The target is a bacterial DUF4442 domain-containing protein: MVQVPMIGYLAPKVIELNEHRCEILIPLRRRSRNHLSSMYFGALCVGADCAGGLIAFEEAARSEIPVSIVFKSIRGDFLKRPEADVHFVCEDGKKTRTLIELAVASGERKEQAVEILAYTTNPNKEIVARFELMLSVKARKKS

The starting binder is a nanobody of 113 residues: DVQLVESGGGLVQPGGSLRLSCAASESIASFRLMAWYRQGPGEQRELVAVINRYLDTYYADSVKGRFTISRDNAKNMVYLLMSNLRPEDTAVYYCNRGEDAPWGQGTQVTVSS

Modelled complex:
Amino acid sequence: MVQVPMIGYLAPKVIELNEHRCEILIPLRRRSRNHLSSMYFGALCVGADCAGGLIAFEEAARSEIPVSIVFKSIRGDFLKRPEADVHFVCEDGKKTRTLIELAVASGERKEQAVEILAYTTNPNKEIVARFELMLSVKARKKS
Amino acid sequence: DVQLVESGGGLVQPGGSLRLSCAASESIASFRLMAWYRQGPGEQRELVAVINRYLDTYYADSVKGRFTISRDNAKNMVYLLMSNLRPEDTAVYYCNRGEDAPWGQGTQVTVSS
Repeated sequence: MVQVPMIGYLAPKVIELNEHRCEILIPLRRRSRNHLSSMYFGALCVGADCAGGLIAFEEAARSEIPVSIVFKSIRGDFLKRPEADVHFVCEDGKKTRTLIELAVASGERKEQAVEILAYTTNPNKEIVARFELMLSVKARKKS
Repeated sequence: DVQLVESGGGLVQPGGSLRLSCAASESIASFRLMAWYRQGPGEQRELVAVINRYLDTYYADSVKGRFTISRDNAKNMVYLLMSNLRPEDTAVYYCNRGEDAPWGQGTQVTVSS
């Protein structure tokens, strides 16, 4: 289900999603290019959002008590021009589960940064960006 | 609704130990998490310790290294082993499943010389 049309426009692929890790691929196409034939930095931000966000939503869906999830901030270091398809990896599944459990247990808003690495594989694996997303979670009270 | 009954509190000297127990009216095996809370005089209830169904544990900074939460799913019990108790640990202690169940009456822990 596409709930965010801009994300759907970039045609992200889920390469892996489990309790520990999420990997998203955004292809380098006209839709994702900037004026220098590299991936537009906004598309890189979307890829990071997807990689961190899918883990968070999967963990939230397992919660018996509803939680609200937002990314409060995003920081990115753009290290190299991404001139191929870009992979986005978040390996903070346990941190995310812990954060949700603590928010539920305490009834307080809990916040924690998650890290996403962006890399190309053509011709060799090369890290092109790093992202830090501030995950913010609050349990909704039962009425 | 699950009913949770706390016990094991009492009067203890600083540096002493106590083990609190929480008895549940239903099987706790399916509960995603169980937690201990405490409320001191004139204070809001605060989270003390959490244990999830995988037995991962989390503690408030004020008790880390001194308290141990555990669960025995076969006996429907959750425990809080408190060591090296301090006067500031004085409170009524409660267990719950992430504030999702009705609160019990709690068990009083008083640390005093």

The site centers on a target helix running through Arg97, Thr98, Glu101, Leu102, Val104, Ala105 and Ser106. The binder's CDR2 loop meets the charged end of this stretch, while its Leu33, Tyr37, Leu47 and Val50 gather around the less polar end. Off to the side, binder Arg32 pairs with target Glu59, and the CDR3 loop reaches target Glu64, Ile65 and Lys142.

Residues are numbered sequentially along each chain, without an antibody numbering scheme. All structures and binding outcomes here are computed, and none has been measured.

Round 1 swaps binder Tyr58 to His, in CDR2, and predicted affinity is essentially unaltered. The tyrosine hydrogen-bonds to target Thr98 and Glu101 and rests against Thr98 and Leu102. Histidine keeps the packing but loses those bonds, which suggests that the ring matters more than the hydroxyl. The starting design remains the running best.

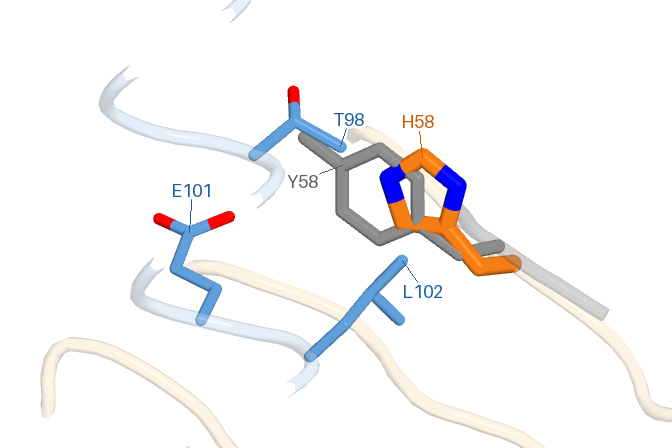
Binder Tyr58 to His beside target Thr98, Glu101 and Leu102, with the old side chain in gray, the new one in orange and target residues in blue. Only one of the repeated predictions is pictured each time, with dashes for its possible hydrogen bonds; the text goes by what most predictions agree on, which may be fewer bonds.

Round 2 takes binder Tyr58 to Ala. In terms of predicted binding, this is a long step backward, and the binder has no reliable placement on the target. Unlike histidine, alanine offers no ring to cover target Thr98 and Leu102, so this version of the binder probably depends on that packing.

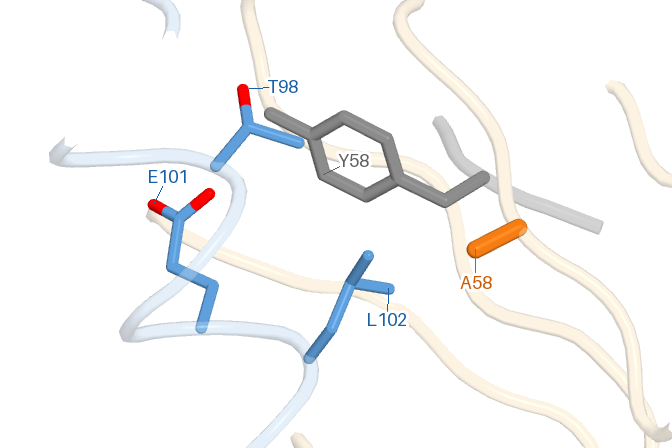
Binder Tyr58 to Ala, with target Thr98, Glu101 and Leu102.

Round 3 changes binder Gly98 to Leu, in CDR3, and the bottom line is much poorer predicted binding. The glycine only grazes target Ile65, Val104 and Ala105. A leucine may crowd its neighbors or restrict a bend in the loop, though the modelled complex is too uncertain to say which.

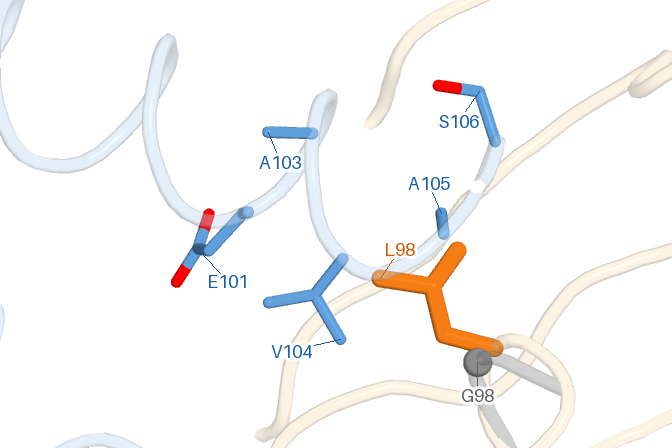
Binder Gly98 to Leu, laid onto the earlier design's pose, with target Glu101 and Ala103 through Ser106.

Round 4 pairs binder Val50 to Ile with Asn52 to Arg. With both in place, the binder is expected to bind far worse. Val50 sits against target Ala105, and Asn52 hydrogen-bonds to target Glu101. The variant has no convincing docked position, perhaps because larger side chains do not fit so near the helix, but neither swap can be blamed alone.

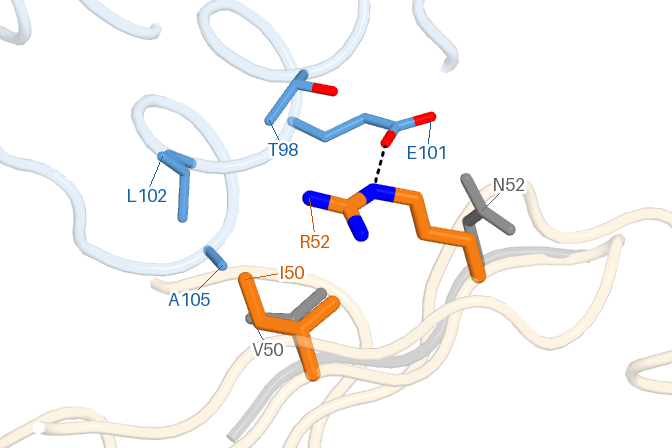
Binder Val50 to Ile and Asn52 to Arg, with target Thr98, Glu101, Leu102 and Ala105.

Round 5 combines binder Leu33 to Ile, in CDR1, with Gly98 to Leu. Computed affinity stays about level, and neither swap is kept. Ile33 still touches target Glu101 but trades Val104 for Ala105, while binder Val50 loses its hold on that alanine. Leu98 only brushes the target. Since Leu98 alone fares so badly, the reshaped side chain at position 33 seems to accommodate it.

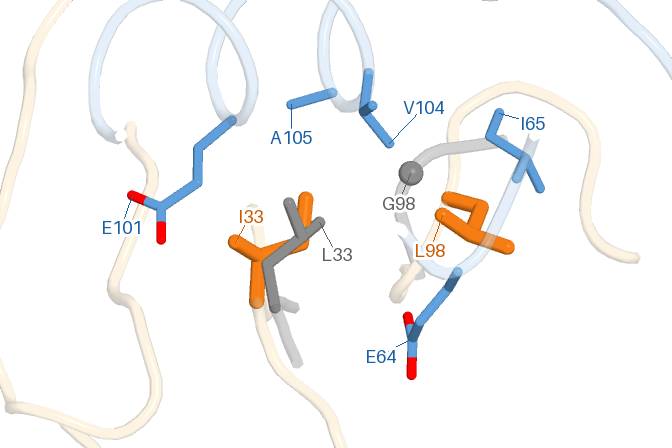
Binder Leu33 to Ile and Gly98 to Leu, with target Glu64, Ile65, Glu101, Val104 and Ala105.

Round 6 swaps binder Leu33 to Trp and Asp100 to Glu. For modelled binding, this is a major retreat from the running best. Leu33 lies against target Glu101 and Val104, while Asp100 touches target Ile65 and forms a salt bridge with Lys142. No dependable complex emerges for the variant. Tryptophan's bulk is a plausible cause, but the longer acid could also contribute.

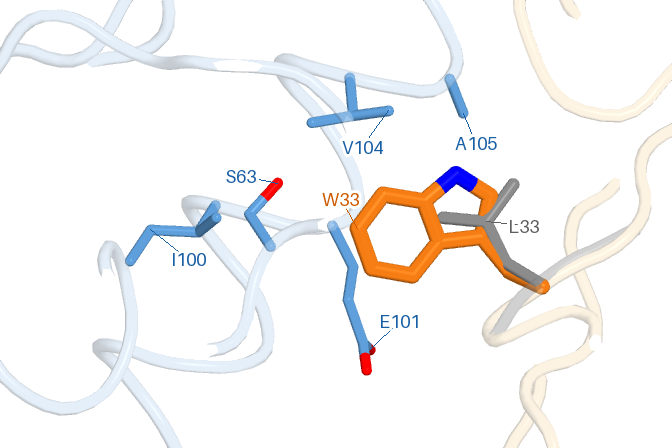
Binder Leu33 to Trp, laid onto the earlier design's pose, with target Ser63, Ile100, Glu101, Val104 and Ala105.

Round 7 changes binder Asp56 to Pro and Tyr58 to Arg. The upshot is far poorer predicted binding, with no clear way of docking. Proline removes the charge that pairs with target Arg97 and constrains the backbone. Arginine replaces the ring over target Thr98 and Leu102 and brings positive charge toward Lys94 and Arg97. Either swap, or both, could be responsible.

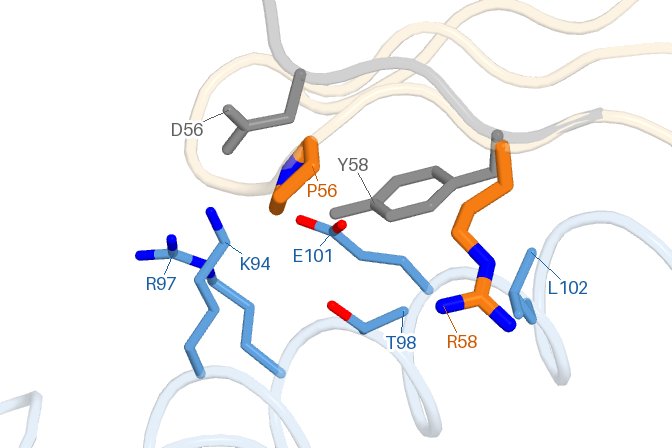
Binder Asp56 to Pro and Tyr58 to Arg, laid onto the earlier design's pose, with target Lys94, Arg97, Thr98, Glu101 and Leu102.

Round 8 takes binder Glu99 to Tyr, in CDR3, and with it the binder is predicted to bind better. The glutamate hardly reaches target Ala105 and Ser106. Tyrosine lies against target Ser106 and Gly107, and its backbone hydrogen-bonds to the backbone of Val104. Small residues at a helix end leave room for a flat ring, which may help seat the loop.

Elsewhere, binder Arg32 loses its salt bridge to target Glu101, and binder Asp100 leaves target Ile65. Tyr99 is carried forward in the new running best.

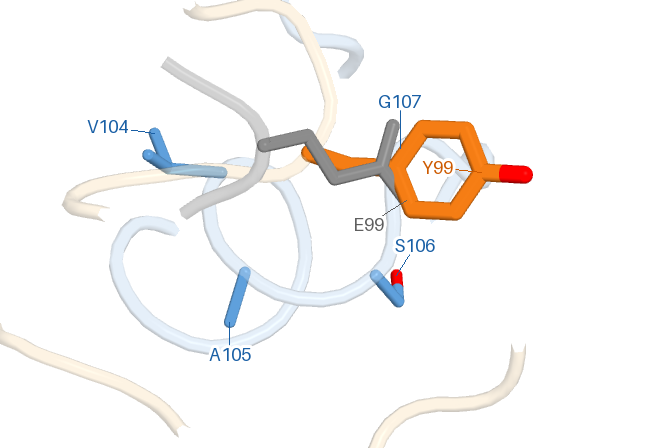
Binder Glu99 to Tyr, with target Val104, Ala105, Ser106 and Gly107.

Round 9 swaps binder Ser30 to Val, in CDR1, leaving predicted affinity much the same. Neither side chain makes lasting contact with the target, so the added hydrophobic surface apparently has nothing to cover. Serine stays.

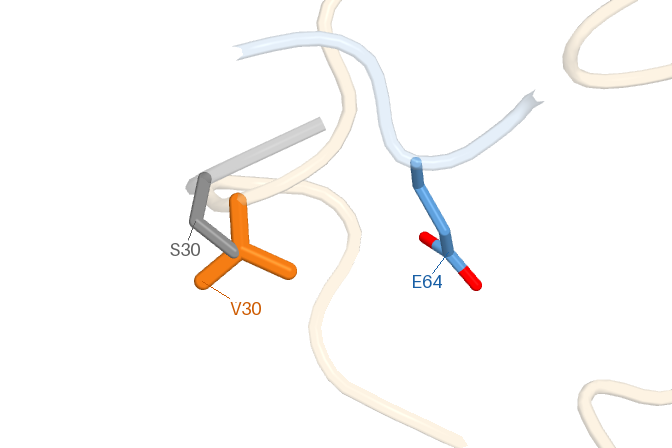
Binder Ser30 to Val, with target Glu64.

Round 10 changes binder Asp100 to Tyr. In terms of predicted binding, it improves on the running best. By now the aspartate merely leans on target Lys141. Tyrosine spreads across target Gly107, Ala139, Arg140 and Lys141, and hydrogen-bonds to Lys138 and the backbone of Gly107.

An acid might seem the natural partner for this basic patch. But lysine and arginine also have long hydrocarbon stems, and tyrosine probably benefits from offering both packing surface and hydrogen bonding. Tyr100 is kept.

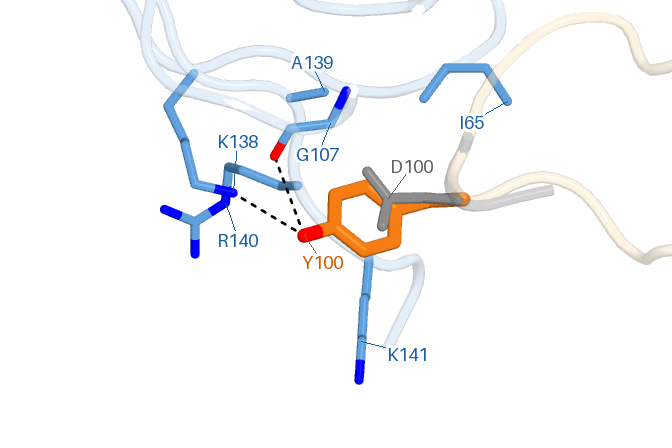
Binder Asp100 to Tyr, with target Ile65, Gly107 and Lys138 through Lys141.

Round 11 takes binder Asn52 to Ala and Tyr58 to Ala, and the bottom line is improved predicted binding. Ala52 gives up the hydrogen bond to target Glu101 but stays against it. Tyr58, which by this stage touches only target Leu102, gives way to an alanine with no persistent contact. Meanwhile, binder Arg53 loses an unfavorable approach to target Arg62 and gains a salt bridge to Glu19 and a hydrogen bond from its own backbone to Glu101.

The smaller side chains seem to let CDR2 settle differently. Ala58 is costly in round 2, so its acceptance here may depend on Ala52, the new CDR3 tyrosines, or both. The two alanines join the running best.

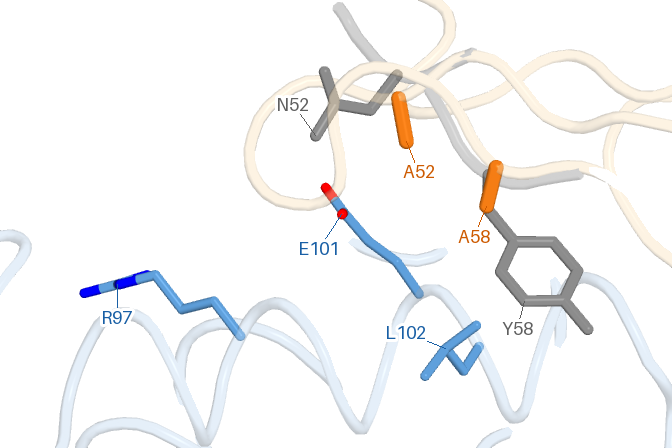
Binder Asn52 to Ala and Tyr58 to Ala, with target Arg97, Glu101 and Leu102.

Round 12 tries binder Leu33 to Ile alone, and with it the binder is expected to bind worse. Leucine now spans target Glu101, Val104 and Ala105. Isoleucine drops Val104, and binder Ala52 loses touch with target Glu101. Branching nearer the backbone seems to fit this arrangement less well, although the swap is tolerated beside Leu98 in round 5.

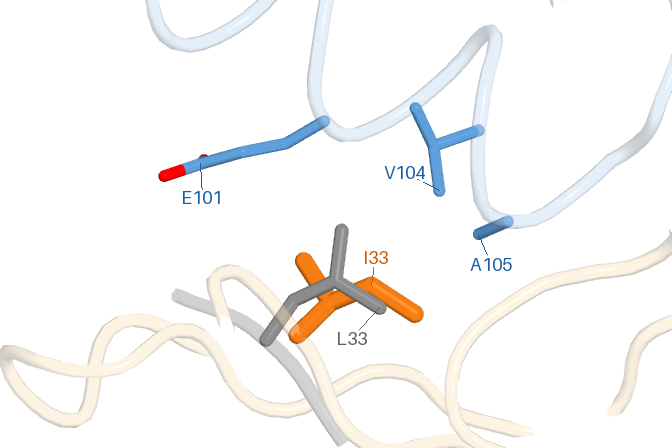
Binder Leu33 to Ile, with target Glu101, Val104 and Ala105.

Round 13 swaps binder Leu55 to Ala, in CDR2, and predicted affinity is compromised. In the running best, Leu55 covers target Thr98 and Leu102, the patch originally occupied by binder Tyr58, and its backbone hydrogen-bonds to target Glu101. Alanine holds none of these contacts. Leucine appears to have inherited the ring's job, which would help explain why Tyr58 is no longer needed.

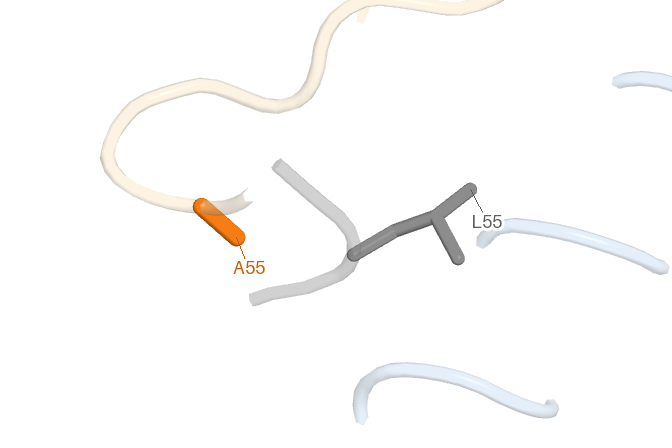
Binder Leu55 to Ala, with the old binder laid onto the new pose and no target residue close enough to draw.

Round 14 changes binder Tyr54 to Arg, a step backward in computed binding. The tyrosine rests against target Glu19, Arg97 and Glu101, with a hydrogen bond from its backbone to Glu101. Arginine forms a salt bridge with target Glu19, but loses the Glu101 contacts and sits near the like charge of target Arg97. Those costs probably outweigh the new ion pair.

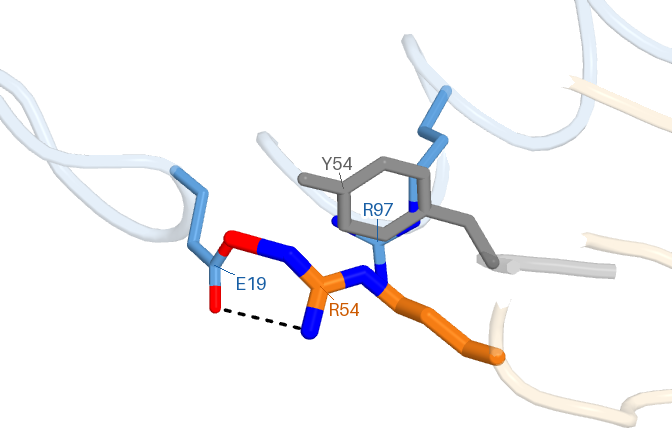
Binder Tyr54 to Arg beside target Glu19 and Arg97, with the old binder laid onto the new pose.

Round 15 takes binder Tyr99 to Thr, and the result is much poorer predicted binding, without a trustworthy model of the complex. Threonine could in principle make the same backbone bond to target Val104, but it cannot match the ring's coverage of Ser106 and Gly107. The side chain therefore seems important for holding this part of CDR3 in place.

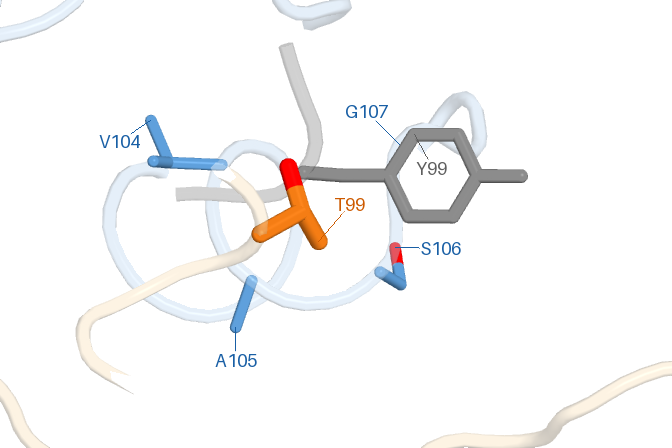
Binder Tyr99 to Thr, with target Val104, Ala105, Ser106 and Gly107.

Round 16 returns binder Ala52 to Asn. With asparagine back, the binder is predicted to bind worse. The side-chain hydrogen bond to target Glu101 reappears, but binder Arg53 loses its backbone bond to that glutamate and its salt bridge to target Glu19. This isolates part of round 11: alongside Ala58, alanine is preferred at position 52, probably because it lets the loop's backbone approach the helix.

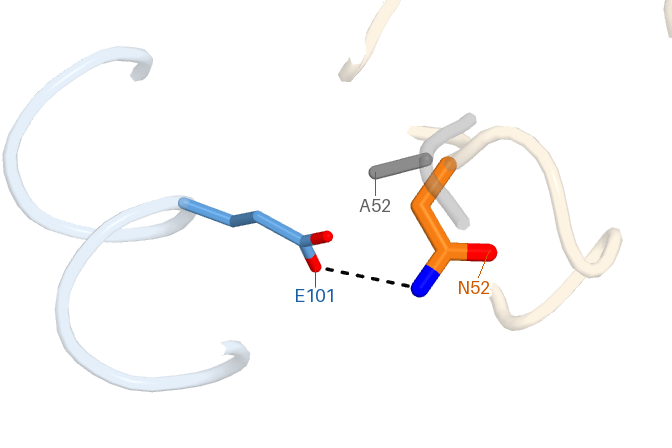
Binder Ala52 to Asn, with target Glu101.

Round 17 swaps binder Leu33 to Tyr, and modelled affinity is severely compromised. Leucine fits against target Glu101, Val104 and Ala105, whereas the tyrosine variant cannot be placed with any certainty. Limited room for a large ring would explain this, and would also fit the tryptophan result in round 6.

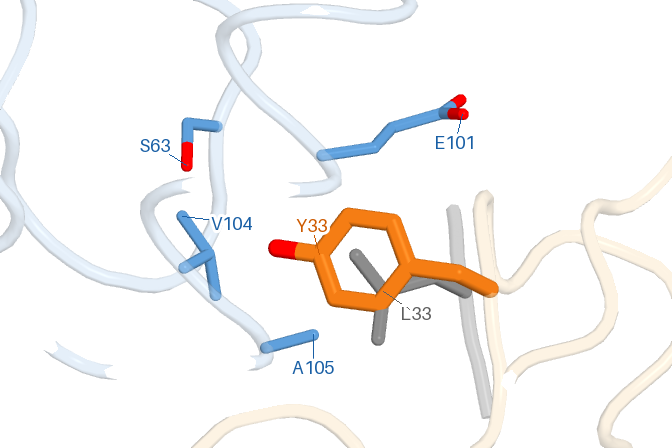
Binder Leu33 to Tyr, with target Ser63, Glu101, Val104 and Ala105.

The overall best design comes from round 11 and carries Asn52 to Ala, Tyr58 to Ala, Glu99 to Tyr and Asp100 to Tyr. It is predicted to bind far better than the starting design, with a confidently modelled interface.

Its sequence is: DVQLVESGGGLVQPGGSLRLSCAASESIASFRLMAWYRQGPGEQRELVAVIARYLDTAYADSVKGRFTISRDNAKNMVYLLMSNLRPEDTAVYYCNRGYYAPWGQGTQVTVSS

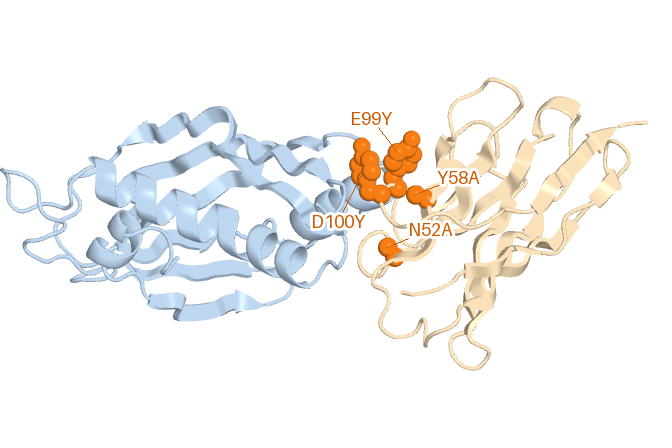
The whole final complex, with the target in pale blue, the binder in pale orange and the side chains that differ from the start as orange spheres.

The predictions favor a binder that fits closely along the target helix and extends past its end. In CDR3, that means tyrosines at positions 99 and 100, one over target Ser106 and Gly107 and the other reaching Lys138 through Lys141. In CDR2, they favor a small Ala52, with the backbone of residues 53 to 55 hydrogen-bonding to target Glu101. An uncharged ring at binder position 54 suits the space between target Glu19 and Arg97, and a hydrophobic Leu55 covers target Thr98 and Leu102.

At the center, leucine is the preferred fit at binder position 33, with Tyr37, Leu47 and Val50 surrounding target Ala105. Binder Arg32, Arg53 and Arg97 pair with target Glu59, Glu19 and Glu64 respectively, though no swap tests those arginines.

The predictions argue against large rings at binder position 33, arginine at 54, and shorter side chains at 55 or 99. Shrinking position 58 or enlarging 98 is tolerated only alongside other changes. Above all, they discourage gaining a hydrogen bond or salt bridge at the expense of the surrounding loop's packing and backbone contacts.